Engineer: The target is a glyoxalase-like domain-containing protein from Hyphomonadaceae: MADLRIRQLVMAANSLDTANTLQEIFDLGRPYNDPGVGEFGLTNAVFAIGDQFLEVVVPVSPDAPARRFIDRFGEGGYMVIFQVANIEATRNRADALNIRRVWNADLEEISASHFHPADFGGAIVSVDQPRPASSWRWGGPDWEACSVPGELTGAVIASPTPEEIASRWANVLDAELTTALELPTREGAVYFLKSEHSGVPEFQIKLDHKERILERAERAGCAVYSSGFDIAGVRFALI

The starting design is a 66-residue minibinder with three helices: GKIDPIRTVRIALILVLYEFLQGDPNDEELKKELKDELREIIKFLKKYNVDYDEKKFIDLIDFIDN

Predicted complex (target, then binder):
Amino acid sequence: MADLRIRQLVMAANSLDTANTLQEIFDLGRPYNDPGVGEFGLTNAVFAIGDQFLEVVVPVSPDAPARRFIDRFGEGGYMVIFQVANIEATRNRADALNIRRVWNADLEEISASHFHPADFGGAIVSVDQPRPASSWRWGGPDWEACSVPGELTGAVIASPTPEEIASRWANVLDAELTTALELPTREGAVYFLKSEHSGVPEFQIKLDHKERILERAERAGCAVYSSGFDIAGVRFALI
Amino acid sequence: GKIDPIRTVRIALILVLYEFLQGDPNDEELKKELKDELREIIKFLKKYNVDYDEKKFIDLIDFIDN
């Protein structure tokens, strides 16, 4: 069994309407809103699904950097946060590969590192080791009471050089790629897709009542497929 | 709710890093904006007395120029 897991998937959207629509479609609980991000012209919503997390980040001022970014590059998925069993081992592997760690936190309850995206590639990636392993500071203080059953089983990483970044991710995360460039995680896998632009175009989610989810997505005006729907630059694949 | 400055900085930093990843490396106005954002993050960390590796942020600011 893989000890590596996706703990949180992060997307950027033009408005909280995206978060409200996702809450309705998936019947999610009350999200956590970080009161401090207002100092950067932002708001957010963090939804708990099982013990994993879906985050929507939204610009709220016309001068917010996220507003400028979305206007230039579009809405979409941009970050994957992994939980690892031993962050020091992960840090050492990244350092040996000359992958810069641009943010490092070592708190009593969690250690975390963000990798420089020019060095890591594909997406913004954080590796985190919570203590205890069941905790998650980024979900806010009440996430367990607000969680709904389900899993985030995977993500698709877009890159001009998917083979190269798949190998790099596997080396840093100490995972064995399949011959199909799948990076196994506890709940599923990370997949790599050739694309002109980097990002995380697909989130994979396992929830009950797929038919009802697709009906609600259709009523909300989303493009709907047999196994998923599109919203705010992200394809949600129902597993 | 109560501010958690470590959680907040994580979110703010994501935007800077992603703009750097996706932006034109020759866009001098973008570089200036990204550096200004990193400086605002440093100010925020100091405002909330967060223990962080300031050198890593200074190095990132210098890297944006090169």

What does the site look like?

Analyst: It combines aromatic target residues, including F40, Y78, W103 and W138, with charged ones such as E39, E55 and R68. The binder's first helix makes most of the contacts. Every structure and every shift in binding here comes from computation, not measurement. Each step makes a mutation in the template, meaning the best design so far.

Engineer: Binder I3, in the opening loop, rests against target P35 and G36. Does I3F strengthen or weaken the complex?

Analyst: It is predicted to weaken it, so I3 stays. Phenylalanine keeps G36 but loses P35, and binder R7 trades its hydrogen bonds with target Y32 and R137 for interactions with E55 and the W138 backbone. The ring may fit this edge less well than isoleucine.

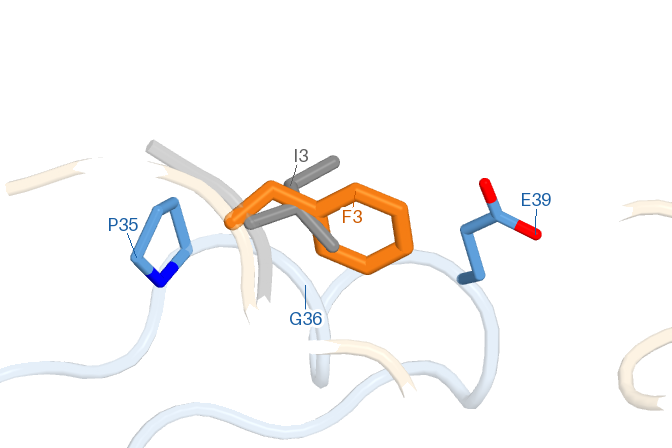
I3F beside target P35, G36 and E39, with the old side chain gray, the new one orange and target residues blue. Dashes in these pictures mark polar contacts in a single prediction; the description keeps to bonds found in a majority of the models.

Engineer: Binder E33, in helix 2, forms a salt bridge with target R68. Could you say whether the binder attaches better after E33R?

Analyst: No, it is expected to attach about as before, and E33 stays. Arginine still touches R68, now pairing like charges. Tolerance of that reversal suggests the bridge contributes little, though new contacts from binder R10 to target S126 and D128 could be compensating.

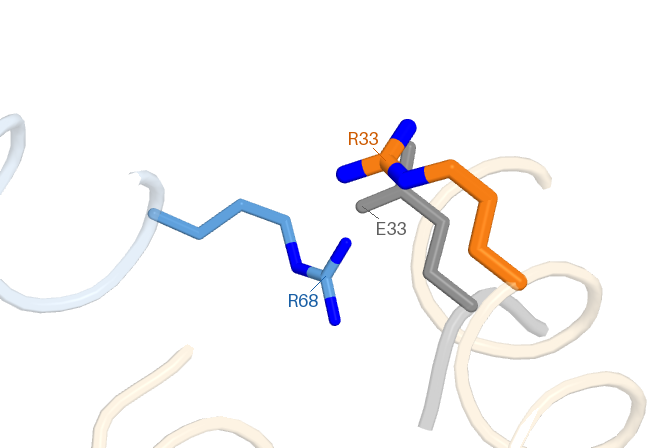
E33R next to target R68.

Engineer: Binder A12, in helix 1, touches target F40. Would A12V likely compromise the binder's hold?

Analyst: Unlikely; the predicted hold stays about the same, and the template is unchanged. Valine meets the same ring, so there seems to be room for its extra carbons but no new partner for them.

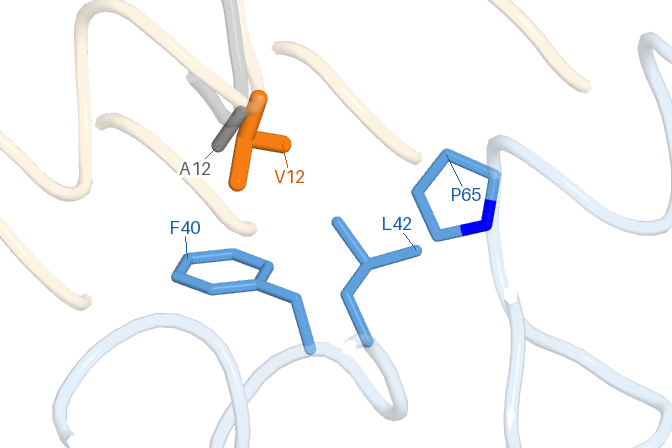
A12V with target F40, L42 and P65.

Engineer: Binder F44, in helix 2, lies against target E39 and F40. Does F44H compromise recognition?

Analyst: Yes, modelled recognition suffers, so F44 stays. Histidine still touches F40 and hydrogen-bonds to E39, while binder Q22 loses its bond to target S198. The new polar contact apparently cannot replace the packing of a larger, more hydrophobic ring.

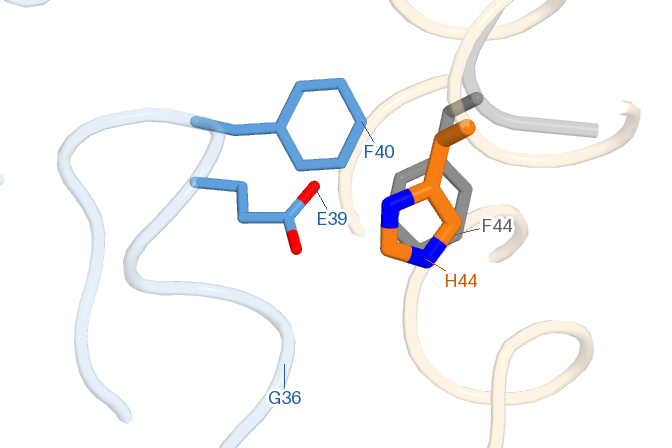
F44H near target G36, E39 and F40.

Engineer: Binder R10, in helix 1, forms a salt bridge with target E55 and leans on H114 and W138. Explain what R10D does to binding.

Analyst: It impairs predicted binding and is dropped. Aspartate hydrogen-bonds to H114 but reaches neither E55 nor W138. Binder R7 takes up a bridge to E55 while losing target Y32. A short, negative side chain probably suits this acidic spot poorly.

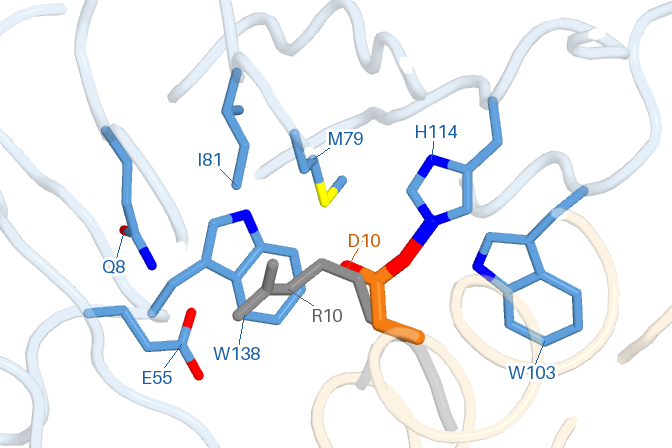
R10D among target residues including E55, H114 and W138.

Engineer: Binder D51 sits in a loop, with no stable target contact. Suppose someone swaps in D51E. Is that an upgrade?

Analyst: No, more of a wash in the predictions, so D51 stays. Glutamate finds no lasting partner either, as might be expected when the same charge is merely extended outside the interface.

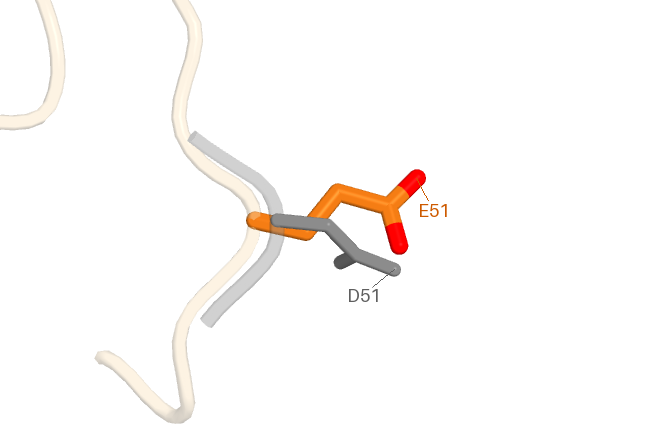
D51E, with no target residue near enough to be drawn.

Engineer: Back to binder F44 and its packing against target E39 and F40. Does F44P strengthen or weaken the complex?

Analyst: It weakens the predicted complex greatly and is discarded. No reliable bound arrangement emerges, so I cannot describe new contacts. Proline removes both the aromatic ring and a backbone hydrogen-bond donor, and may distort helix 2. That would explain why it costs more than histidine.

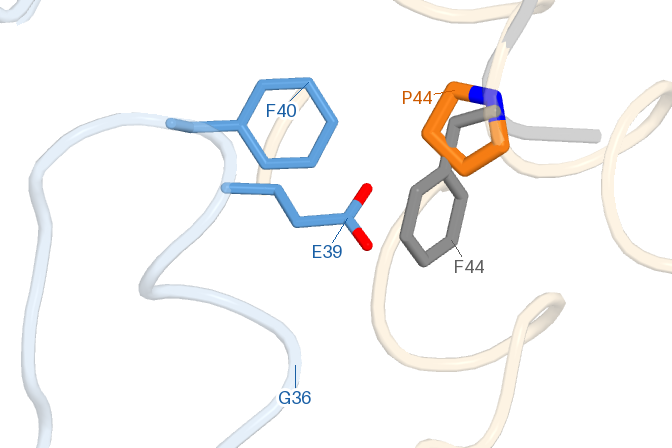
F44P with target G36, E39 and F40.

Engineer: Binder I14, in helix 1, contacts target M79. Does the binder attach better after I14S?

Analyst: Yes, it is predicted to attach far better, and this variant becomes the template. Serine keeps M79 and adds a hydrogen bond to target Y78. Binder F20, L21 and F63 gain contacts with target P117, I124 and A118 respectively, though some others disappear, including binder Y18's bond to target S198. A small polar residue may satisfy Y78 while letting the helix settle more comfortably; this step cannot separate those effects.

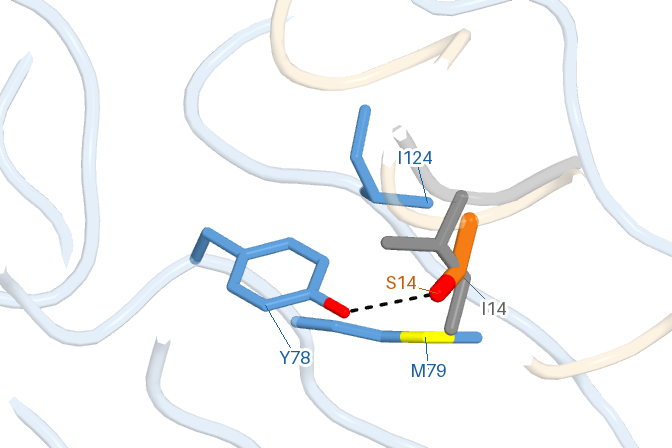
I14S beside target Y78, M79 and I124.

Engineer: In that template, binder Q22 in helix 1 touches target F69 and hydrogen-bonds to the S198 backbone. Would Q22N likely loosen the hold?

Analyst: Unlikely; the computed hold is much the same, and Q22 stays. Asparagine keeps the hydrogen bond and rests against S198 instead of F69. Either amide seems long enough to reach that backbone.

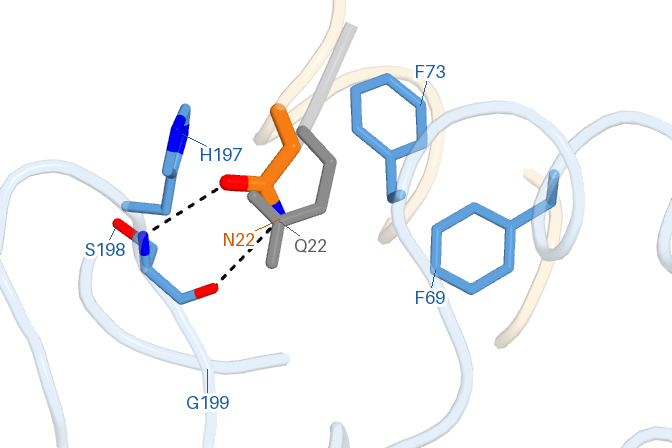
Q22N near target F69, F73 and S198.

Engineer: Binder F63, in helix 3, sits against target H116 and A118. Does F63Y compromise recognition?

Analyst: No, predicted recognition is essentially unaffected, and F63 remains. Tyrosine keeps both contacts, while its hydroxyl gains no hydrogen bond to the target. The shared ring probably does the same job in both.

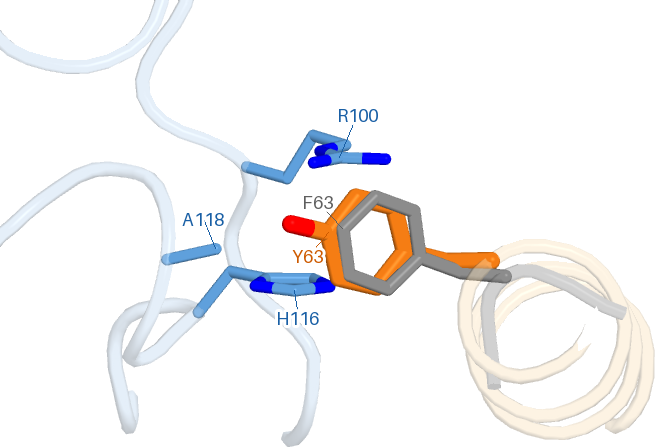
F63Y with target R100, H116 and A118.

Engineer: Binder I6, early in helix 1, nestles against target W103, L107 and W138. Explain what I6Y does.

Analyst: It leaves computed binding about unchanged and is not carried forward. Tyrosine retains those partners and adds target A105, while binder R7 loses its hydrogen bond to target Y32. The gains and losses may cancel.

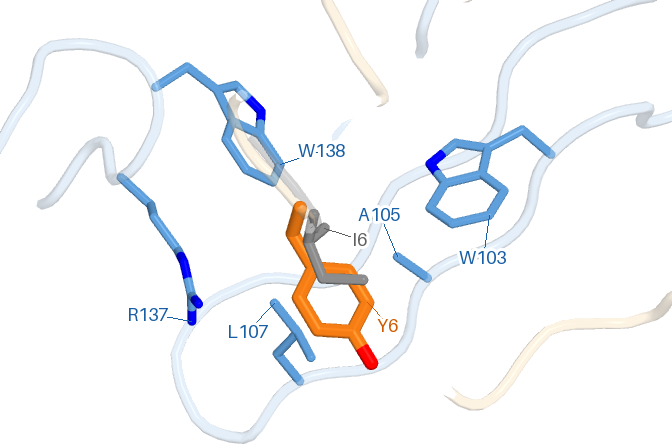
I6Y among target W103, A105, L107 and W138.

Engineer: Binder F57, in helix 3, meets target W103. Suppose F57Q goes in. Is that an upgrade?

Analyst: No, the prediction is roughly a tie, so F57 stays. Glutamine still touches W103, and binder K56 and I58 pick up target N104 and R100 respectively. An aromatic ring appears dispensable here, perhaps because the helix can adjust.

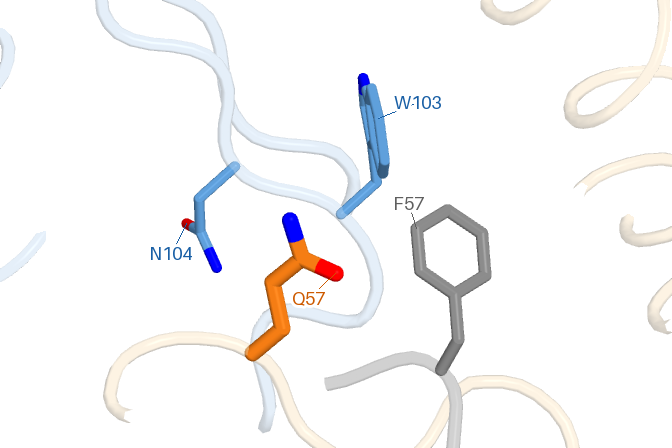
F57Q near target W103 and N104, with the old binder laid onto the new pose.

Engineer: Binder I6 still contacts target W103, L107 and W138. Does I6V strengthen or weaken the complex?

Analyst: It does neither in the predictions, and I6 stays. Valine loses W103 but keeps L107 and W138. Together with the tyrosine result, this suggests that size matters little here while some hydrophobic contact remains.

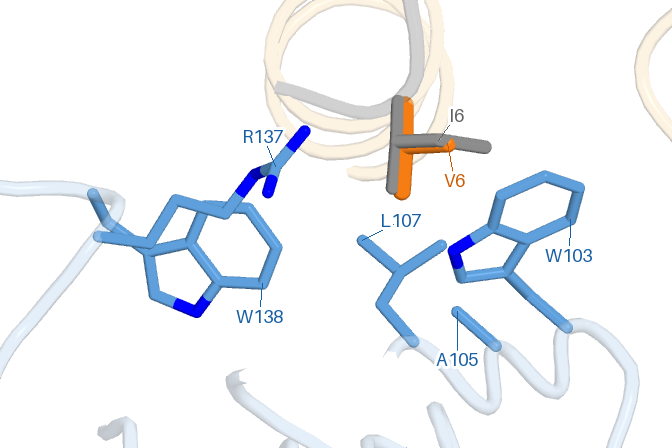
I6V beside target W103, L107 and W138.

Engineer: Binder L21, in helix 1, touches target P117, A123, I124 and S198. Can you say whether L21M makes the binder attach better?

Analyst: No, modelled attachment is about as before, so L21 stays. Methionine keeps those neighbours and also reaches target G122. Both hydrophobic side chains seem to cover this patch adequately.

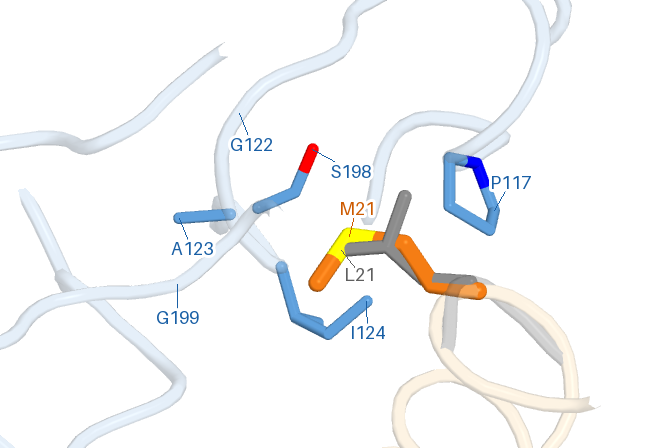
L21M with target P117, G122, A123, I124 and S198.

Engineer: Binder F20, also in helix 1, lies against target H116 and P117. Would F20I likely compromise the hold?

Analyst: Unlikely; the hold is predicted to tighten, and the mutation joins the template. Isoleucine keeps only P117, while binder L15 gains packing with target V57, and binder Q22 with target S198. Less bulk may help the helix seat itself, but similar contacts appear with Q22N without benefit, so they do not fully explain the gain.

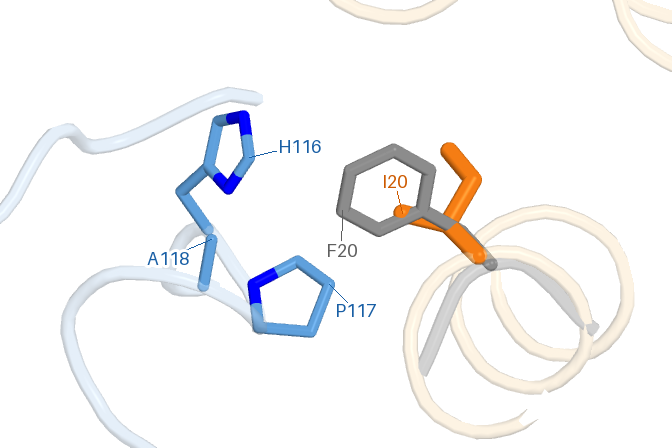
F20I near target H116, P117 and A118.

Engineer: Which design comes out best overall?

Analyst: The one carrying I14S+F20I, predicted to bind far better than the start, with a confidently modelled interface: GKIDPIRTVRIALSLVLYEILQGDPNDEELKKELKDELREIIKFLKKYNVDYDEKKFIDLIDFIDN

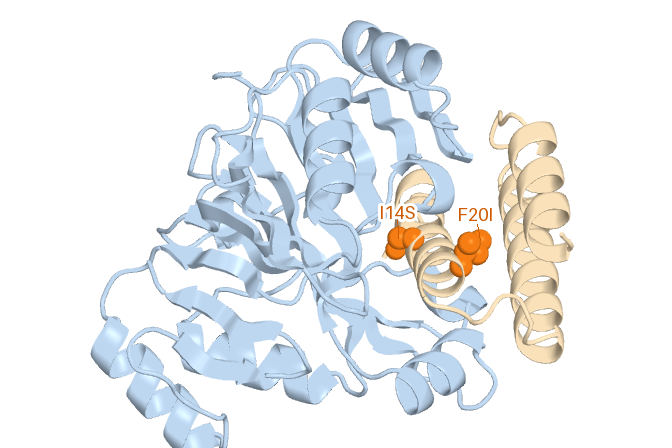
The whole final complex, with the target pale blue, the binder pale orange and the I14S+F20I side chains as orange spheres.

Engineer: What does this target want from a binder?

Analyst: The predictions favor an interface carried by helix 1, with a small hydrogen-bonding residue at binder position 14 facing target Y78, and isoleucine over phenylalanine at 20 beside target P117. They also favor a long, positive side chain at 10 for target E55, a hydrophobic ring at 44 against target F40, and isoleucine at 3 beside target P35.

Binder positions 6, 12, 21, 22, 33, 51, 57 and 63 tolerate the substitutions tried, and an extra contact alone does not ensure better predicted binding. The things to avoid are phenylalanine at 3, aspartate at 10, the bulkier isoleucine at 14, and histidine or especially proline at 44.